# Substitutions in a nanobody modelled against a DUF3558 protein

The starting design is a 122-residue nanobody (VHH) that sits across several strands and a helix of the DUF3558 domain-containing protein from Amycolatopsis albispora. All structures and outcomes are computed predictions; binding has not been measured.

Target sequence: MRDISACELLDMALAGKNFPAGEDSDIGSENGCITNKYGMAAALDLDDRQGLADARPDPTKTYEGDINGRPILQVRENDGSSGMCKIFLEVAAKSRAIVSVTLGTKGTTDQACDEAGSVAQAIEPHLPSAVGN

Starting nanobody: QVQLVESGGGSVQPGESLRLSCQASGRSVSTLGMAWYRQAPGKQRELVARITTGGLKLYGDSAWGRFTISRDNTRNTVYLQMTSLNVEDTAVYYCNGADRDYSGPDDPDGYWGRGTQVTVSS

Here is the predicted structure of the unmutated complex.
Amino acid sequence: MRDISACELLDMALAGKNFPAGEDSDIGSENGCITNKYGMAAALDLDDRQGLADARPDPTKTYEGDINGRPILQVRENDGSSGMCKIFLEVAAKSRAIVSVTLGTKGTTDQACDEAGSVAQAIEPHLPSAVGN
Amino acid sequence: QVQLVESGGGSVQPGESLRLSCQASGRSVSTLGMAWYRQAPGKQRELVARITTGGLKLYGDSAWGRFTISRDNTRNTVYLQMTSLNVEDTAVYYCNGADRDYSGPDDPDGYWGRGTQVTVSS
């Protein structure tokens, strides 16, 4: 995913939702982005070192699904805190995208997952196809 | 007024397949977050499958790998294709539609059908 800017994708996905322009972040990956508005933090990490299978979250808080046939994992309350949700999107065997939303005490885990789902659906068409590679 | 009508339930043997349908009226299924829930006697209602207006699909633990949710906008219908059925799948299956997308397993506010019975027995 070296030709894809996490901030370009995150800013596109959040357009019209009153977020500041995203800022580069290397906490989760070398190609990451974070932005905040009152009561919500959103992040996108594009990771070329780990795939979906390398995410080993708490299975009691993890749900499986897909967006347009692309496998995803939804991980609720990844650090044990309510109001947090991550969606991992498969890109390749050792490549994934991670959408993170944190509302903390300003919202619920359901609300965080709904927002993470909205971002994931907006970015998914712009991720590399798994076909052929 | 939105109405949801489930159909396709019935009695089948273990290992068989069944396809449930949920036909909507009053609103297009393309504008609703749609889901299937089920409730067995003496158990809490649980998420089986969900599809958002944008096509995000999410499955409950009991459904993953065996069941598929899909949407047909031209028939205004949502389907649940069930395969490899077992006796633990015996339940009333409910269709749900909501005015917002829910991307999680939690119970949404919204419109509910009356349910269709699925019975798996040998």

Numbering is sequential along each chain, without an antibody scheme. Residues belong to the nanobody unless marked as the target's.

CDR2 runs alongside a target strand, with K57 and Y59 pairing backbone to backbone with target D66 and E64. L56 rests on target I67, I72, G117 and Q121, while T52 hydrogen-bonds to target Q121 and framework W64 to target E64. In CDR3, R100 forms a salt bridge with target D114 on the helix, P105 touches target Y63, and D106 lies near the like charge of target D110.

## Trial 1: V29I and L58N

V29I changes a CDR1 residue with no steady contact, and L58N replaces a leucine lying against target Q74. The variant ranks worse than the starting design, which remains the incumbent, or best design so far. N58 only grazes the target, so lost nonpolar contact is a plausible cause, although V29I may contribute.

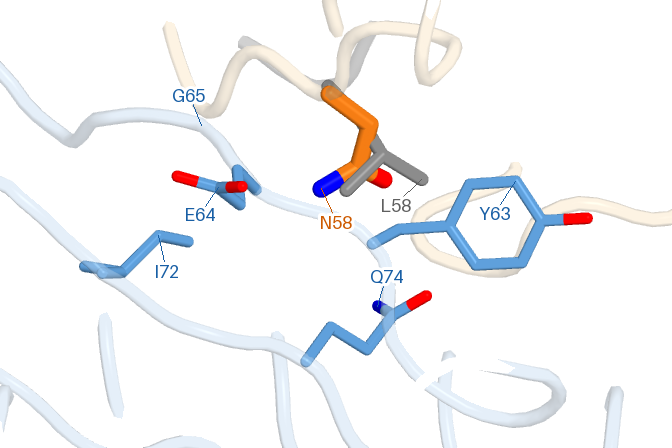
L58N near target Y63, E64, G65, I72 and Q74, with the old side chain gray, the new one orange and target residues blue. Dashes in these pictures mark polar contacts in a single prediction; only those that persist from model to model count as bonds in the text.

## Trial 2: K57R and S103N

K57R alters the strand partner of target D66. S103N replaces a serine that touches target C113 and makes backbone hydrogen bonds with target Q74 and D114. Predicted affinity rises, and the variant becomes the incumbent. The backbone bonds persist, R57 adds a salt bridge to target D66, and N103 leans on target D114. Arginine's long reach toward the carboxylate may explain the gain, but neither substitution is tested alone.

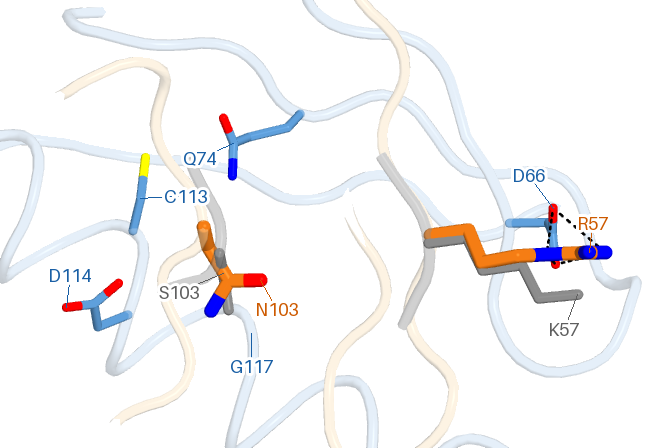
S103N and K57R with target D66, Q74, C113 and D114.

## Trial 3: G55K and L56Y

G55K adds a side chain where glycine skims target D66 to N68, and L56Y enlarges the residue covering target I67 and I72. The variant is expected to be a weaker binder and is dropped. K55 pairs with the backbone of target N68. Y56 reaches target I87 and Q74 but loses the backbone hydrogen bond to target Q121, suggesting that the added bulk shifts the loop.

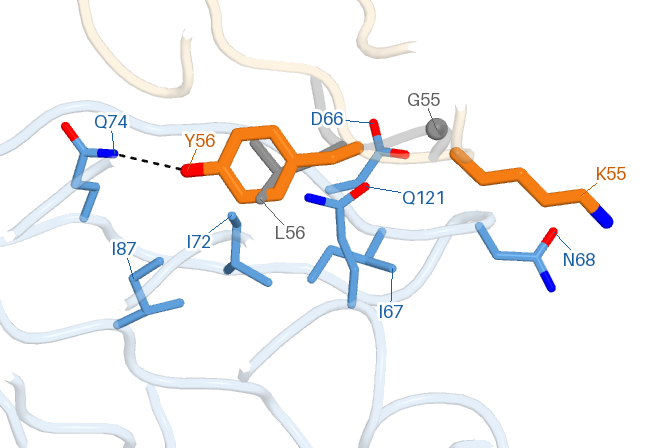
L56Y and G55K with target I67, N68, I72, Q74, I87 and Q121.

## Trial 4: R57K, L58N and N103S

R57K and N103S revert the residues contacting target D66 and D114, while L58N replaces the leucine on target Q74. The variant ranks far worse than the incumbent. It cannot be placed reliably on the target, so no contacts are available to explain the result.

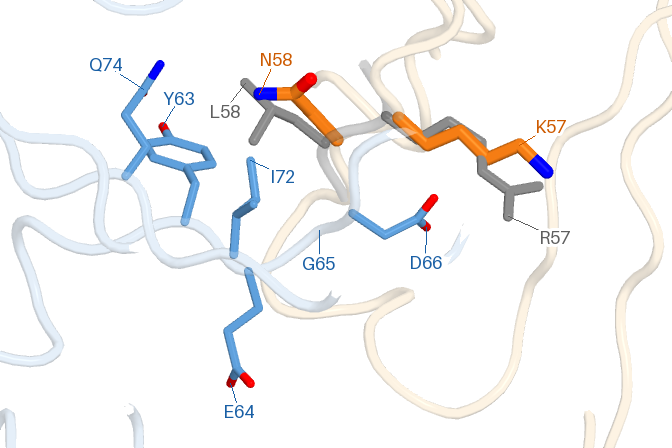
L58N and R57K laid onto the incumbent's pose, near target Y63, D66, I72 and Q74.

## Trial 5: L58N and N103S

L58N and N103S again alter the contacts with target Q74 and D114, this time with R57 retained. Predicted affinity falls sharply. N58 hydrogen-bonds to target Q74 and touches target Y63, while S103 loses the backbone bonds and Y102 moves against target Q74. Every variant carrying N58 has fared poorly, which suggests a preference for a nonpolar side chain here.

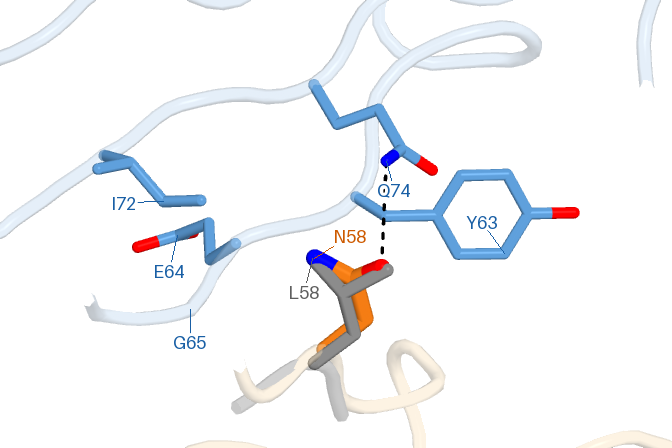
L58N with target Y63, E64, G65, I72 and Q74.

## Trial 6: G55S, R100N and D101N

G55S and D101N change residues that brush target N68 and D114, respectively, and R100N replaces the salt-bridge partner of target D114. The variant ranks about the same, and the incumbent stays. S55 gains backbone hydrogen bonds with target N68 and Q121, N100 hydrogen-bonds to target D114, and L56 leaves target I72. Gains and losses may cancel.

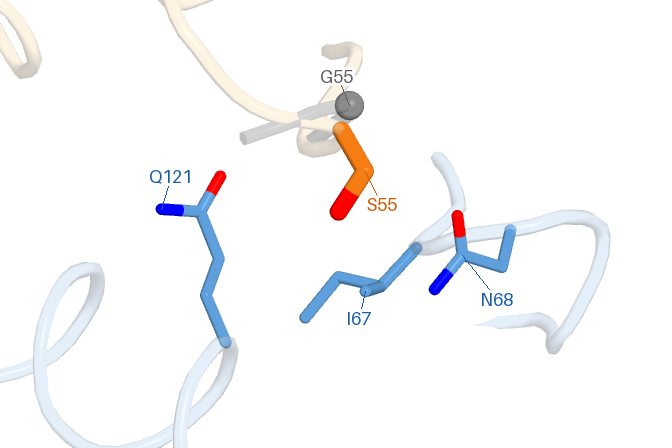
G55S with target I67, N68 and Q121.

## Trial 7: G54R, R57Y and Y59W

G54R replaces a glycine in faint contact with target N68 and Q121. R57Y and Y59W change the residues paired with target D66 and E64. The variant is expected to be a far weaker binder, and its position on the target is uncertain. Bulkier side chains might disrupt the strand pairing, but no single substitution can be blamed.

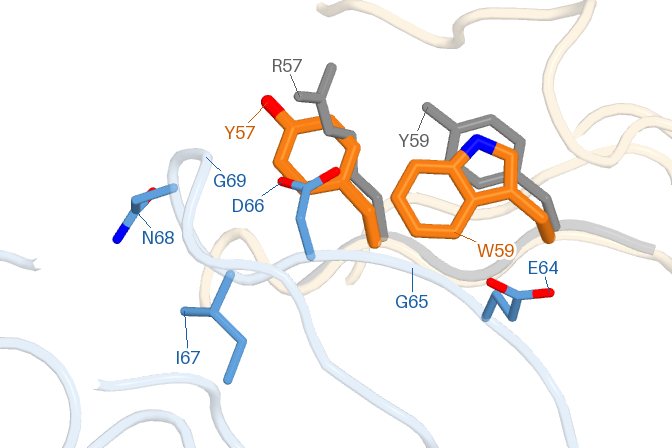
Y59W and R57Y laid onto the incumbent's pose, beside target E64 through G69.

## Trial 8: R57I, R100S and N103S

R57I and R100S replace the arginines bridging to target D66 and D114, and N103S shortens another neighbour of target D114. Predicted affinity decreases greatly. I57 keeps the strand pairing and S103 hydrogen-bonds to target D114, but S100 makes no lasting contact. Losing the salt bridges to this acidic surface is the likely cost.

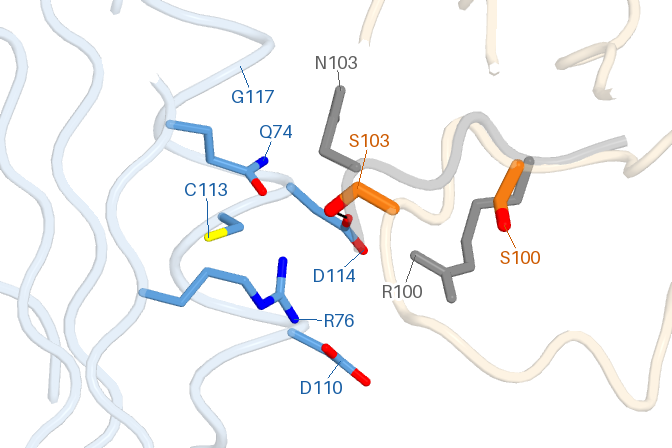
N103S and R100S with target Q74, D110, C113 and D114.

## Trial 9: R57A and N103S

R57A trims the side chain bridging to target D66, and N103S replaces the asparagine against target D114. The variant ranks worse. A57 retains only the backbone pairing, S103 hydrogen-bonds to target Q74 and D114, and L56 slips off target I72. The drop is smaller than in trial 8, consistent with a benefit from keeping R100.

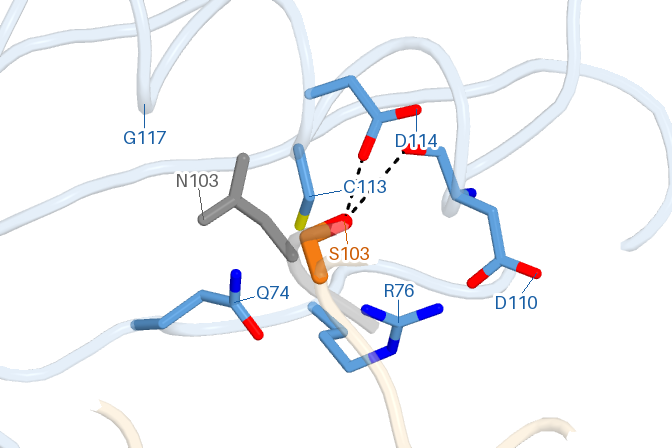
N103S with target Q74, C113 and D114.

## Trial 10: G55T, Y102L and G104D

G55T, Y102L and G104D change residues that only skim the surface, near target N68, D114 and D110, respectively. Predicted affinity increases, and all three enter the incumbent. T55 lies against target N68, hydrogen-bonds to it and adds a backbone bond with target Q121. L102 touches target C113 and makes backbone bonds with target R76 and D114, as D104 does with target D110. Both loops appear better seated, though the credit cannot be divided.

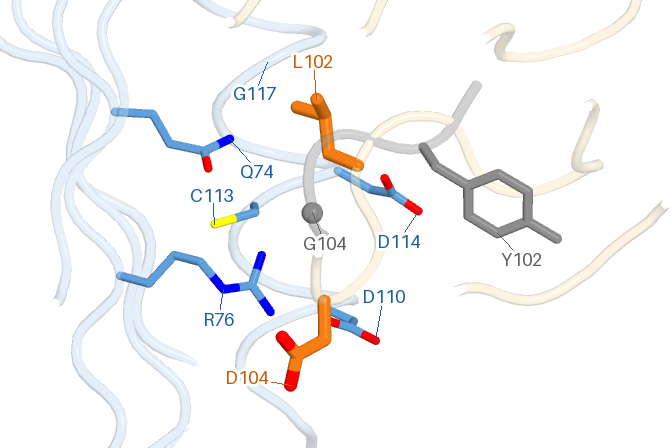
Y102L and G104D with target R76, D110, C113 and D114.

## Trial 11: L102H and N103S

L102H replaces the leucine on target C113, and N103S changes a residue that now merely brushes target R76 and D110. The variant is expected to be a stronger binder and becomes the incumbent. H102 keeps the leucine's contacts, hydrogen-bonds to target Q74 and presses against target D114, while S103 stays peripheral. A ring that both fills space and hydrogen-bonds probably suits this polar patch, although its effect is not isolated.

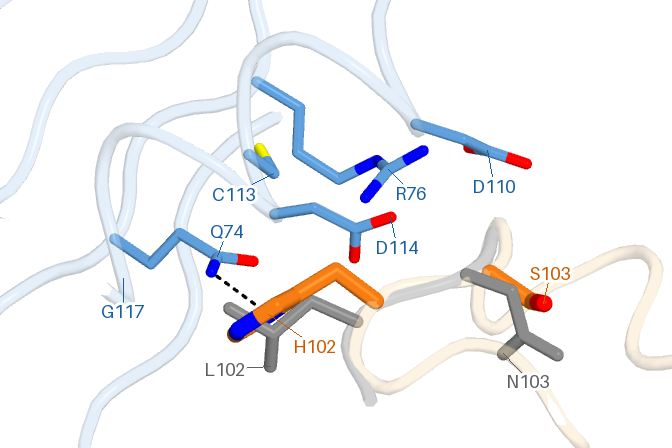
L102H and N103S with target Q74, R76, D110, C113 and D114.

## Trial 12: R100Y and D106L

R100Y replaces the arginine that lies along target D110 and bridges to target D114. D106L changes a residue grazing target Y63. Predicted affinity falls. Neither new residue holds a contact, H102 loses its bonds to target Q74 and R76, and D104 sits near target D110. Removing a positive charge among these acids may unsettle CDR3.

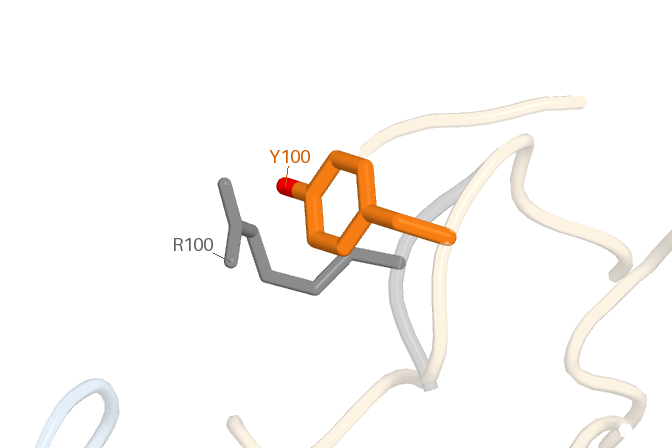
R100Y with the incumbent laid onto the variant's pose, where no target residue is close enough to draw.

## Trial 13: Y59F and R100Y

Y59F removes the hydroxyl from the residue beside target E64 and G65, and R100Y again replaces the partner of target D114. The variant ranks worse. F59 preserves the tyrosine's contacts, but Y100 scarcely reaches target D114 and framework L47 parts from target Y63. Together with trial 12, this points to the lost salt bridge as a likely cause.

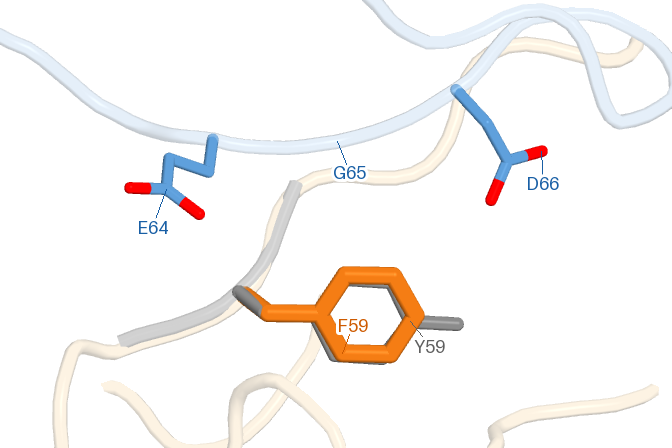
Y59F with target E64, G65 and D66.

## Trial 14: L56M and D106E

L56M changes the leucine on target I67, I72 and Q121, and D106E lengthens the acid near target Y63. Predicted affinity is essentially unchanged, so the incumbent stays. M56 keeps the leucine's contacts and extends to target I87, E106 makes no steady contact, and R50 approaches the like charge of target R76. The hydrophobic patch seems to tolerate a flexible replacement.

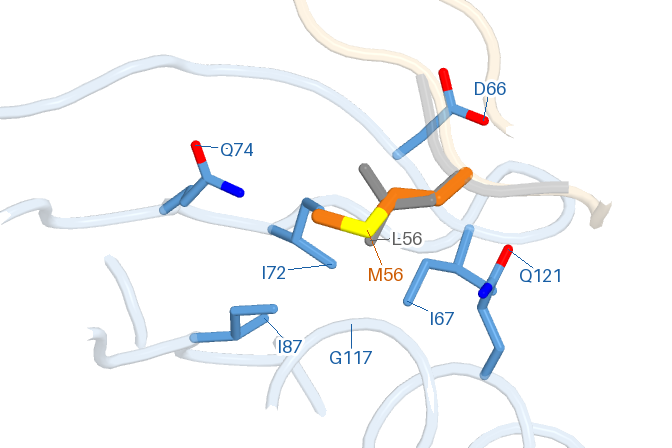
L56M with target I67, I72, I87 and Q121.

## Trial 15: L56I and P105N

L56I moves the branch point of the same leucine, and P105N replaces a proline resting on target Y63 and R76. The variant ranks level with the incumbent and is not adopted. I56 touches target I67 and G117, and N105 still meets target Y63. Neighbours may compensate for lost contacts: L58 now covers target I72, and T55 hydrogen-bonds to target Q121 in place of T52.

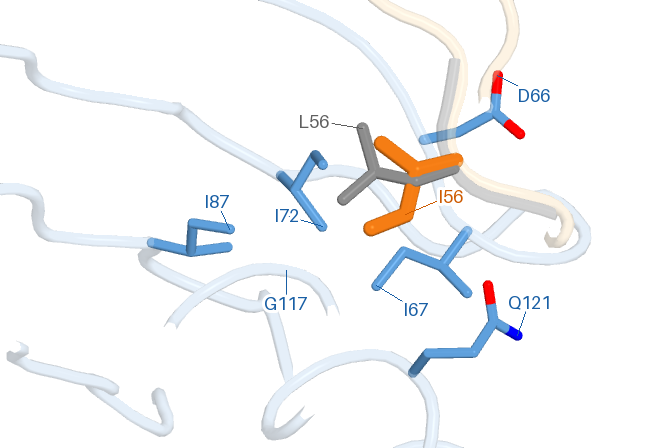
L56I with target I67, I72, G117 and Q121.

## Trial 16: T55S and Y59I

T55S removes a methyl group from the residue against target N68, and Y59I replaces the aromatic residue over target G65. The variant ranks far worse. S55 loses target N68, and I59 keeps its backbone pairing but leaves target G65. L47 also parts from target Y63, and W64 loses its hydrogen bond to target E64. Serine at 55 is tolerated in trial 6, so the missing ring may matter more, though that comparison is with glycine.

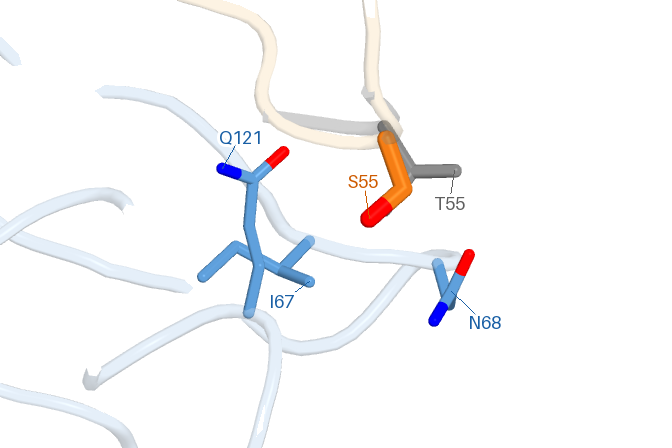
T55S with target I67, N68 and Q121.

## The design carrying G55T, K57R, Y102H and G104D

The best design overall comes from trial 11. It ranks far better than the start, and its interface is predicted with confidence. Position 103 has returned to serine.

Final nanobody: QVQLVESGGGSVQPGESLRLSCQASGRSVSTLGMAWYRQAPGKQRELVARITTGTLRLYGDSAWGRFTISRDNTRNTVYLQMTSLNVEDTAVYYCNGADRDHSDPDDPDGYWGRGTQVTVSS

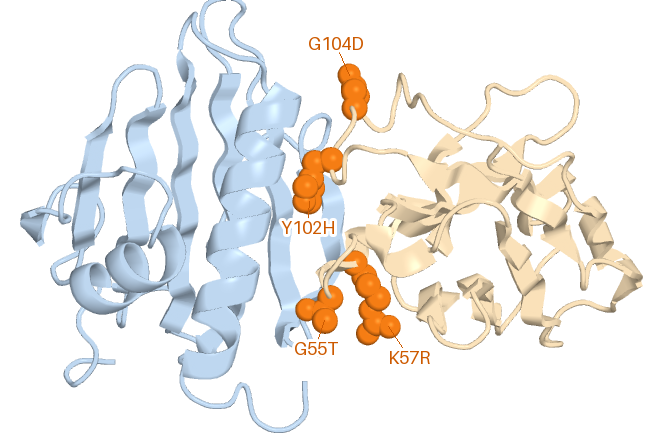
The final complex, with the target pale blue, the nanobody pale orange and side chains that differ from the start as orange spheres.

## What the predictions favor

Because substitutions arrive in groups, these preferences are inferences. Along the target strand, the predictions favor backbone pairing through nanobody positions 57 and 59, with arginine at 57 to meet target D66 and an aromatic ring at 59 over target G65. They favor threonine at 55 beside target N68, leucine at 58, and a medium nonpolar residue at 56 (leucine, methionine or isoleucine) against target I67. L47, T52 and W64 support this face.

At the target helix, they favor a hydrogen-bond donor at 100 that engages target D114, with arginine retained and asparagine apparently tolerated. Histidine suits position 102, between target Q74, C113 and D114, while D104 contributes a backbone bond. Positions 103, 105 and 106 appear more permissive.

The predictions argue against asparagine at 58, tyrosine at 56, an uncharged residue at 57, isoleucine at 59, serine or tyrosine at 100, and several bulky additions to CDR2 at once.